# Editing a minibinder against an ANTAR domain-containing protein

The target is an ANTAR domain-containing protein from Oscillospiraceae.

Target sequence: MDNIVVAFANEEAQRRIVRLLESGGVSPAGCFFSGADAIRTIRQLGGGIVVCSFKLRDMTAVELAANLRDLGTLLVVSSAANLDFCEGENLFKLATPAARSDFFASLDLLRRLESRSHPRPHRAEDEQRLIRRAKELLMDINRMTEAEAHRFLQKRSMDTGTRLAETAQHIIDRYTY

Starting binder sequence: PTDKERVLAIFRKHSSFLADNYKDLKAIMRANKYDEDVVEAFRQGFRNVGMTDEEIEFVVSVLKQ

The predicted pose of the binder on its target:
Amino acid sequence: MDNIVVAFANEEAQRRIVRLLESGGVSPAGCFFSGADAIRTIRQLGGGIVVCSFKLRDMTAVELAANLRDLGTLLVVSSAANLDFCEGENLFKLATPAARSDFFASLDLLRRLESRSHPRPHRAEDEQRLIRRAKELLMDINRMTEAEAHRFLQKRSMDTGTRLAETAQHIIDRYTY
Amino acid sequence: PTDKERVLAIFRKHSSFLADNYKDLKAIMRANKYDEDVVEAFRQGFRNVGMTDEEIEFVVSVLKQ
Repeated sequence: MDNIVVAFANEEAQRRIVRLLESGGVSPAGCFFSGADAIRTIRQLGGGIVVCSFKLRDMTAVELAANLRDLGTLLVVSSAANLDFCEGENLFKLATPAARSDFFASLDLLRRLESRSHPRPHRAEDEQRLIRRAKELLMDINRMTEAEAHRFLQKRSMDTGTRLAETAQHIIDRYTY
Repeated sequence: PTDKERVLAIFRKHSSFLADNYKDLKAIMRANKYDEDVVEAFRQGFRNVGMTDEEIEFVVSVLKQ
């Protein structure tokens, strides 16, 4: 499901983005001024893309991206100066002024990738849950103790050069795929 | 110039979005283990911004490395 949600602090900017989307045949699932509303909506929808400004009324796009890790992707439309402050694994940047064609090409690519991608890393809280789930699978299926499962994840993470949560996700995918 | 610098030059020629997001786009291709459906989605996106077949094949080859 490739749902589009719009979140802009400024009403006039939001209207411009909504009109742009509609001119390209895209109807947003919701239009909000706050990150909290966008988060709630993306969680209710089970995923999607948030087209947003850098600043929302209650949070920044960086904070919004962190809250939607593994569930949603941000397309942050803002000045280059503001985008210098934007970093995130699920955050993509589009500097203004942007050509209409570049806006829709970027959105199209993200929509195609959203439907094809593997689950992304979760927030820090969700990363801890991922690690716990991976250990539970190793304990249940491979008959490891908790300490053995933890050591296995740590060793695999070190050997592959990947983060512990990413290693955990790979284990989960193997046993539930 | 390095292969990365050549890709960024091609990206900048066609779309600042692609150039500005190079790292994350490459990471997506790697995370999906270069699945051919994902690679084809990239090819279509690159064609959408006006890249030639020659540019697309070079860019994809570098992103797969």

Every structure and binding effect described here is a computational prediction, not a measurement.

## 1. D3E

D3E is predicted to bind about as tightly as the starting design. Binder position 3 lies in helix 1, where neither aspartate nor the longer glutamate keeps up any contact with the target, and the charge stays the same. Elsewhere, binder F17 picks up target L110, to no evident benefit. The starting design remains the running best.

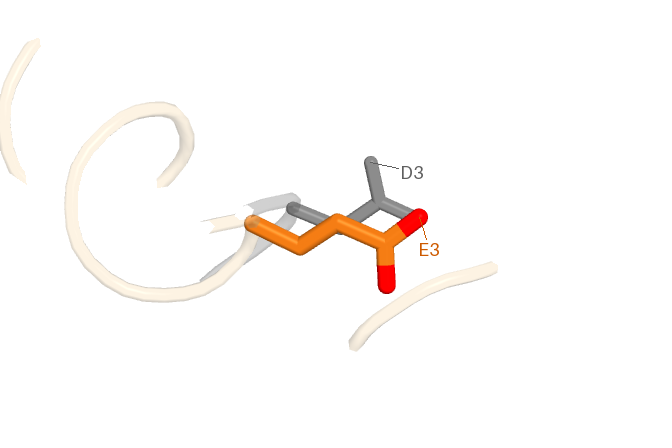
D3E, with the old side chain in gray and the new one in orange; target residues are blue in close-ups, but none is near enough to appear here. Throughout, dashed lines are the polar contacts of just the one model drawn; some don't hold up in repeat predictions, and the text doesn't count them.

## 2. D37E

With D37E, predicted binding is essentially unchanged, so the edit is not kept. In binder helix 3, D37 rests against target R116 and forms a salt bridge with it. Glutamate still touches that arginine but loses the salt bridge, and binder A41 loses contact with target R112. This suggests the ion pair contributes little, as is common when water competes for both charges.

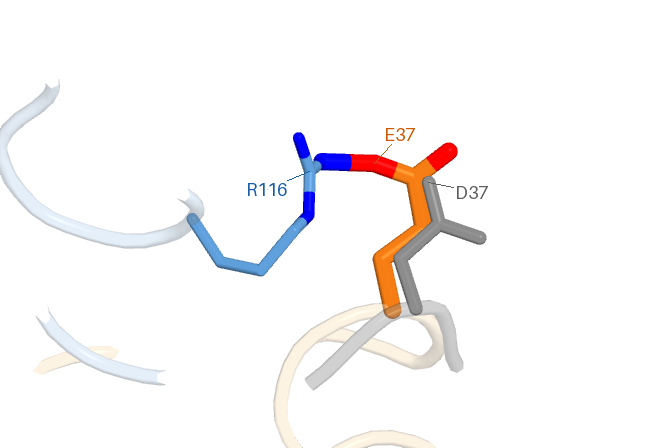
D37E beside target R116.

## 3. Q44D

The Q44D variant is predicted to bind much like the running best. Binder Q44, in helix 3, lies against target R112 and hydrogen bonds to it. Aspartate stays in contact and trades the hydrogen bond for a salt bridge, while binder F17 gains target L110 and binder N32 gains target S117. One polar interaction seems to substitute for another, and Q44 stays.

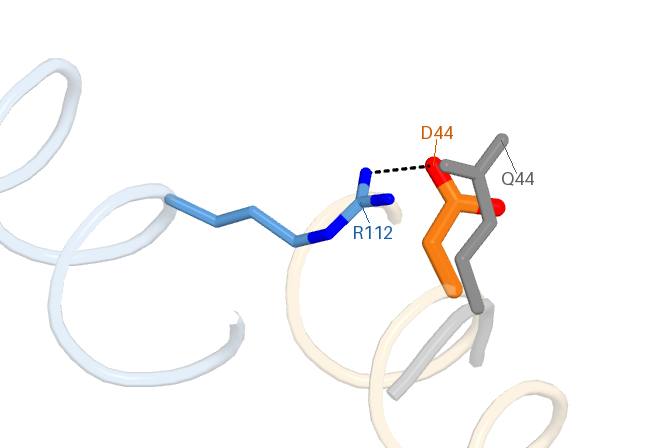
Q44D next to target R112.

## 4. D24N

D24N is predicted to bind far more tightly. In binder helix 2, D24 only leans on target F92. Asparagine keeps that contact, adds one with target E89, and hydrogen bonds to the backbone of target G88 and L91, where a loop runs into a strand.

The two side chains are nearly the same size, but the amide of asparagine can donate hydrogen bonds, which a charged carboxylate cannot. The likely explanation is that it satisfies exposed backbone groups while removing a negative charge near the acidic target E89. Binder F17 also gains target L110. The D24N design becomes the running best.

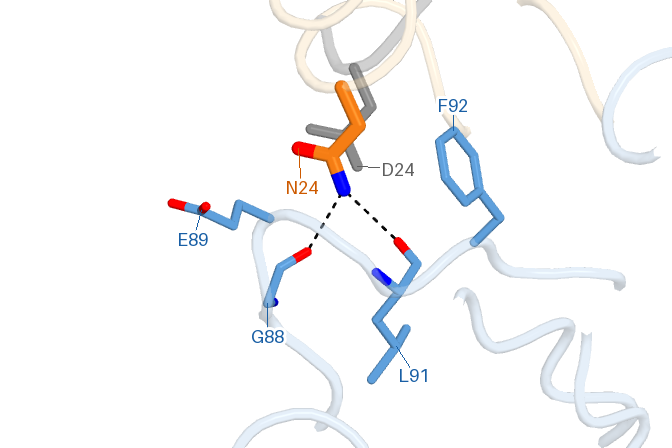
D24N with target G88, E89, L91 and F92.

## 5. N24G

After N24G, the binder is predicted to bind more weakly. Glycine has no side chain to hydrogen bond with the backbone of target G88 and L91 or to reach E89, and it only grazes target F92. The contact between binder F17 and target L110 goes too. This supports the idea that the amide matters, though glycine may also loosen helix 2. N24 is retained.

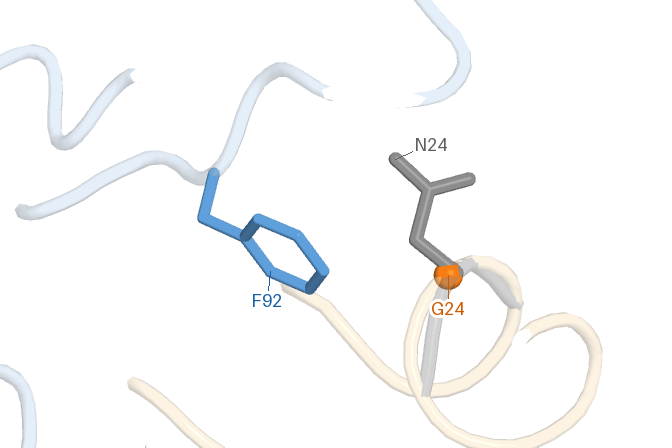
N24G near target F92, with the old binder laid onto the new pose.

## 6. Y34G

Y34G gives a design that is predicted to bind more tightly. Position 34 sits in the binder loop between helices 2 and 3, and neither residue has a lasting contact with the target, so the contacts do not explain the gain. Glycine can adopt backbone angles that other residues find difficult and might ease the turn, but that is conjecture. The running best is now D24N+Y34G.

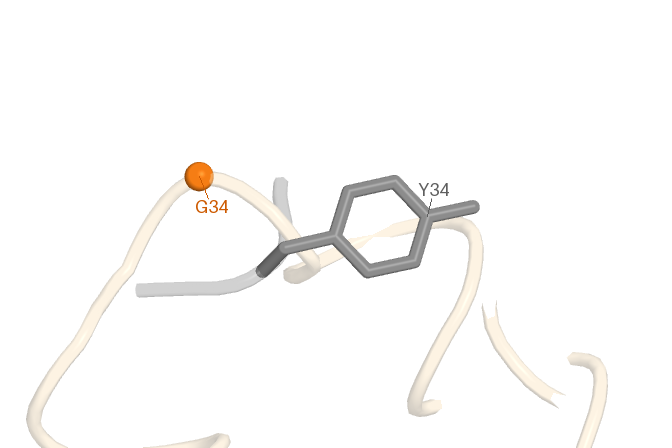
Y34G, with no target residue close enough to be drawn.

## 7. N21V

N21V is predicted to bind far more weakly. In binder helix 2, N21 lies against target F92 and hydrogen bonds to the backbone of target K93. With valine, the binder can no longer be placed reliably on the target, so there are no new contacts to interpret.

Valine is nonpolar and branches right next to the backbone, which plausibly suits neither the helix nor a close approach to the target's polar strand backbone. The result does not show that the hydrogen bond itself is essential. N21 stays.

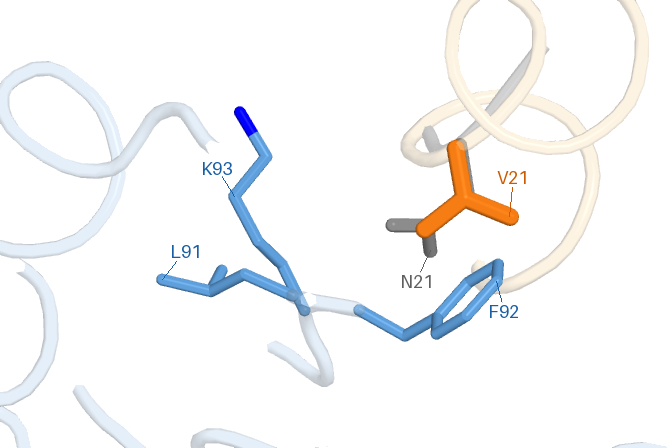
N21V alongside target L91, F92 and K93.

## 8. L18Y

Predicted binding holds about level with L18Y. Binder L18, in helix 2, only brushes target L109, whereas the larger tyrosine makes full contact. Binder S15 and S16 gain hydrogen bonds to target D102, and binder D37 gains contact with target R116, but binder F17 loses target L75 and K93. The gains may be offset by poorer seating of the neighboring phenylalanine. The edit is not carried forward.

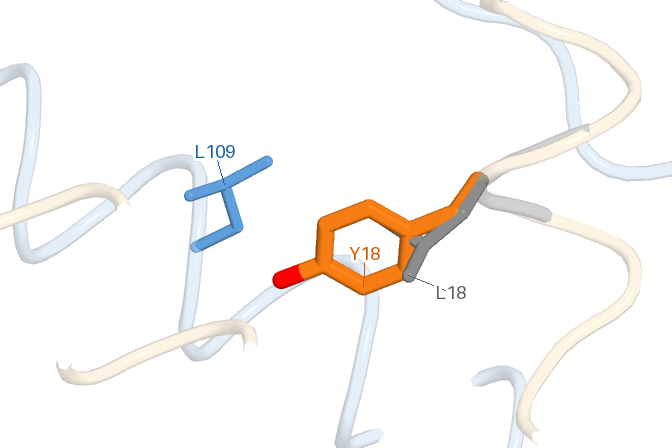
L18Y at target L109, with the old binder superimposed on the new pose.

## 9. A41Y

The A41Y variant is predicted to bind much more weakly. In binder helix 3, the small A41 sits against target R112. Tyrosine meets target R116 instead, and binder Q44 also loses its packing against R112. The ring probably cannot fit where the methyl group did and disturbs the approach of helix 3 to the target helix. The running best keeps alanine.

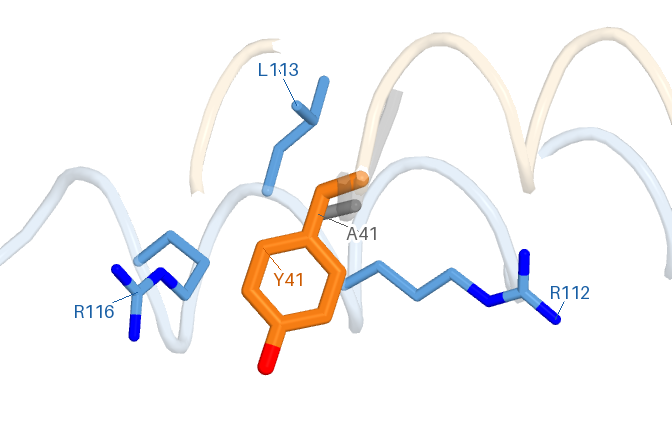
A41Y among target R112, L113 and R116.

## 10. L25G

With L25G, the design is predicted to bind more weakly. Binder L25, in helix 2, provides a hydrophobic surface for target F92, which glycine hardly reaches. Binder D37 gains contact with target R116, but that does not make up the difference. Both the lost cover for the aromatic ring and the low helix propensity of glycine could contribute, and L25 is retained.

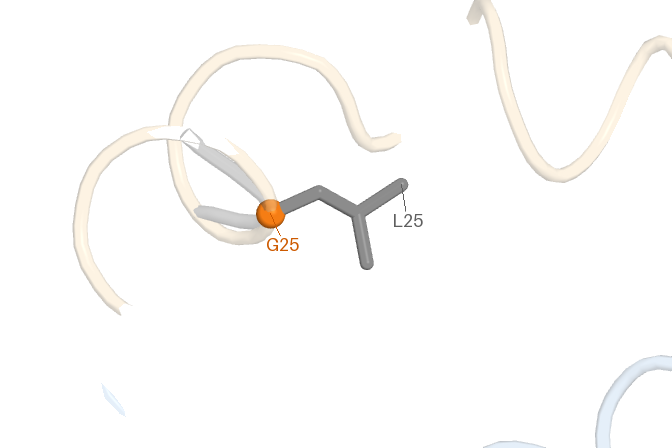
L25G, with the old binder laid onto the new pose and no target residue near enough to show.

## 11. Q44E

Q44E makes no appreciable difference to predicted binding. Glutamate in binder helix 3 still lies against target R112, but it loses the hydrogen bond that glutamine makes and forms no salt bridge in its place. Taken with Q44D, this suggests that a negative charge here offers no net advantage, even with an arginine next to it. The running best is unchanged.

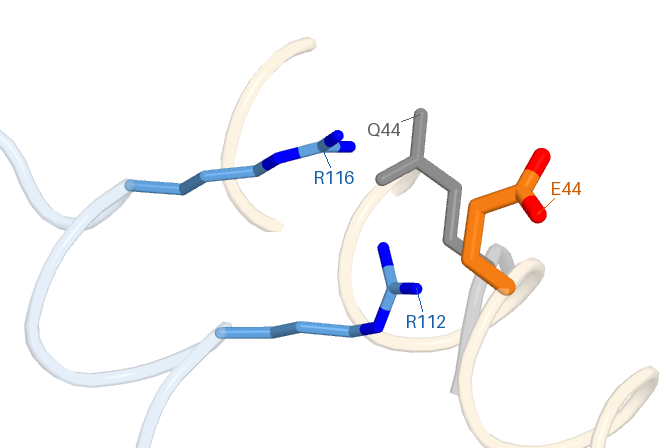
Q44E with target R112 and R116.

## 12. G45Q

G45Q is predicted to bind more weakly. Binder G45, in helix 3, makes only glancing contact with target L109 and R112. Glutamine settles against L109 and hydrogen bonds to the backbone of target A105. Binder I28 also gains target L113, and binder D37 gains packing and a salt bridge with target R116.

On the other side of the balance, binder F17 loses target L75 and binder Q44 loses its hydrogen bond to target R112. Such scattered changes suggest that making room for glutamine shifts the binder into a poorer fit, despite the added contacts. G45 stays.

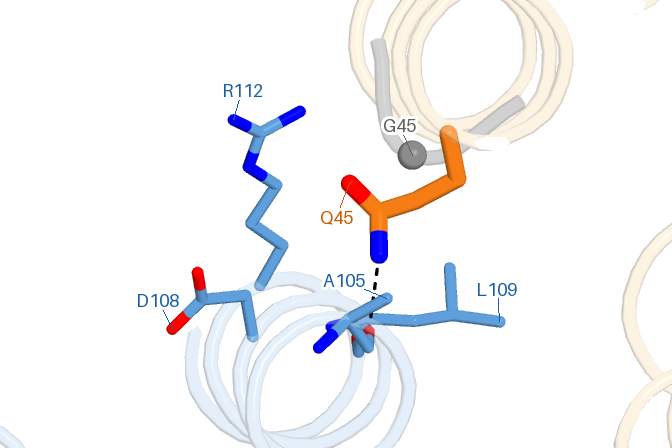
G45Q facing target A105, D108, L109 and R112.

## 13. F42W

F42W yields a variant predicted to bind far more weakly. Both aromatic residues contact target L113 from binder helix 3. With tryptophan, however, binder A41 loses its contact with target R112, and binder Q44 loses its hydrogen bond to the same arginine. The bulkier indole may push this part of the helix out of position or strain the binder's own packing. The edit is dropped.

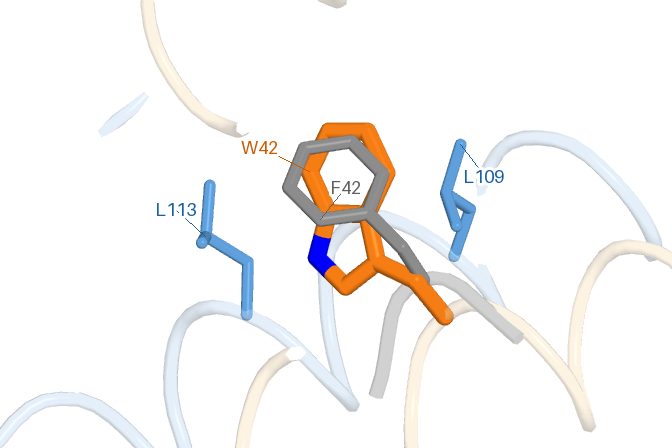
F42W beside target L109 and L113.

## 14. F17D

With F17D, the binder is predicted to bind far more weakly. From binder helix 2, F17 nestles among target L75, F92, K93 and L94 on the strands and S106 and L110 on the helical side. The aspartate variant has no trustworthy bound arrangement. The likely cause is that a short, charged side chain cannot fill this largely hydrophobic pocket and is costly to strip of water. F17 is kept.

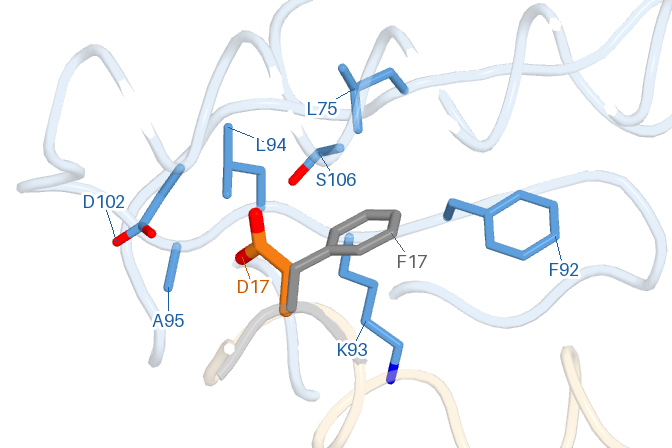
F17D, with the variant laid onto the earlier design's pose, among target L75, F92, K93, L94, A95, D102 and S106.

## 15. V49F

V49F is predicted to bind more tightly. Binder V49, in helix 3, just skims target A105, while phenylalanine extends across target A105, S106 and L109. The ring appears to cover a stretch of target helix that valine is too short to reach, and the small alanine and serine there probably leave it room. The edit is carried forward, making D24N+Y34G+V49F the running best.

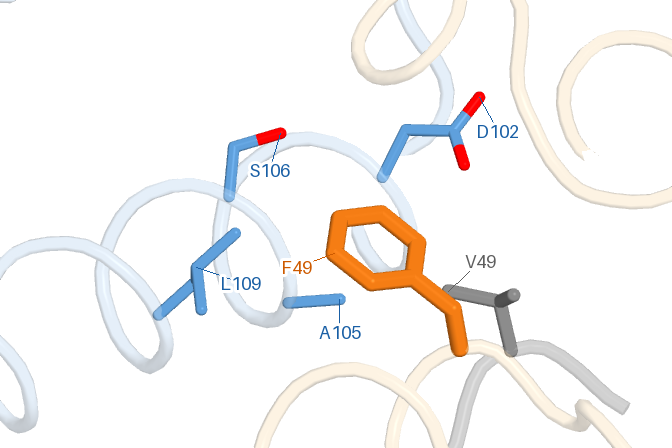
V49F with target D102, A105, S106 and L109.

## 16. N21S

The N21S variant is predicted to bind about as tightly as the running best. Serine in binder helix 2 keeps the contact with target F92 but gives up the hydrogen bond to the backbone of target K93. Nearby, binder L25 gains target L109 and binder I28 loses target F92.

That hydrogen bond therefore looks dispensable, at least in this design. The large predicted loss with N21V more likely reflects the branched shape or nonpolar character of valine. Since serine brings no gain, N21 stays.

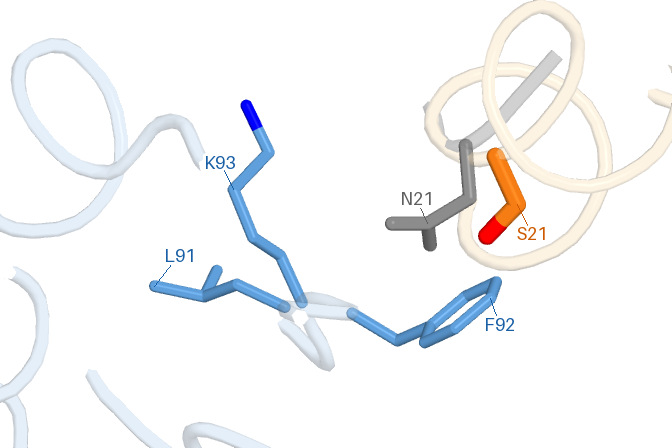
N21S near target L91, F92 and K93.

## The final design

The overall best is D24N+Y34G+V49F, which is predicted to bind far more tightly than the starting design and has a confidently modelled interface.

Final binder sequence: PTDKERVLAIFRKHSSFLADNYKNLKAIMRANKGDEDVVEAFRQGFRNFGMTDEEIEFVVSVLKQ

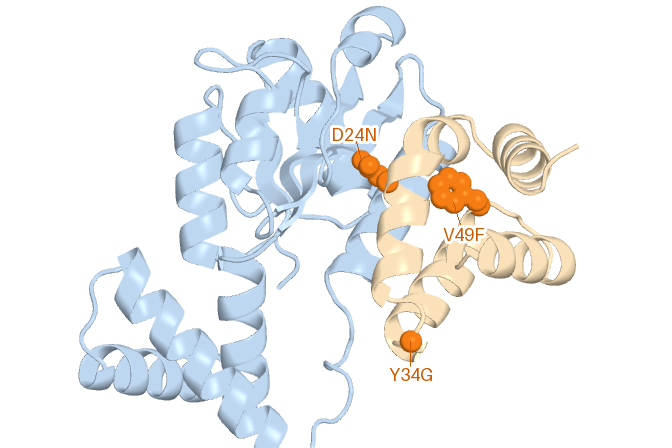
The whole final complex, with the target in pale blue, the binder in pale orange and the side chains that differ from the start as orange spheres.

## What this target wants from a binder

The predictions favor a binder that engages the target's strands with helix 2 and the neighboring target helix with helix 3. In helix 2, they favor a large hydrophobic anchor, F17, in the pocket around target L75, F92 and L94, with binder L25 and I28 covering target F92. Binder position 24 does best with asparagine, a neutral amide that can hydrogen bond to the backbone of target G88 and L91. Binder position 21 accepts a small polar residue, either asparagine or serine.

In helix 3, the favored size depends on the position. Phenylalanine suits binder position 49, over target A105, S106 and L109, and binder position 42, against target L113. Binder A41 and G45, close to target R112, are best left small. Glycine is also favored at binder loop position 34, for reasons the contacts do not reveal.

The predictions argue against aspartate at binder position 17 or 24, valine at 21, glycine at 24 or 25, and extra bulk at 41, 42 or 45. Adjusting acidic side chains opposite target R112 and R116 leaves predicted binding about the same. At the interface, the predicted gains come from satisfying the target's exposed backbone and covering its hydrophobic surface where there is room to do so.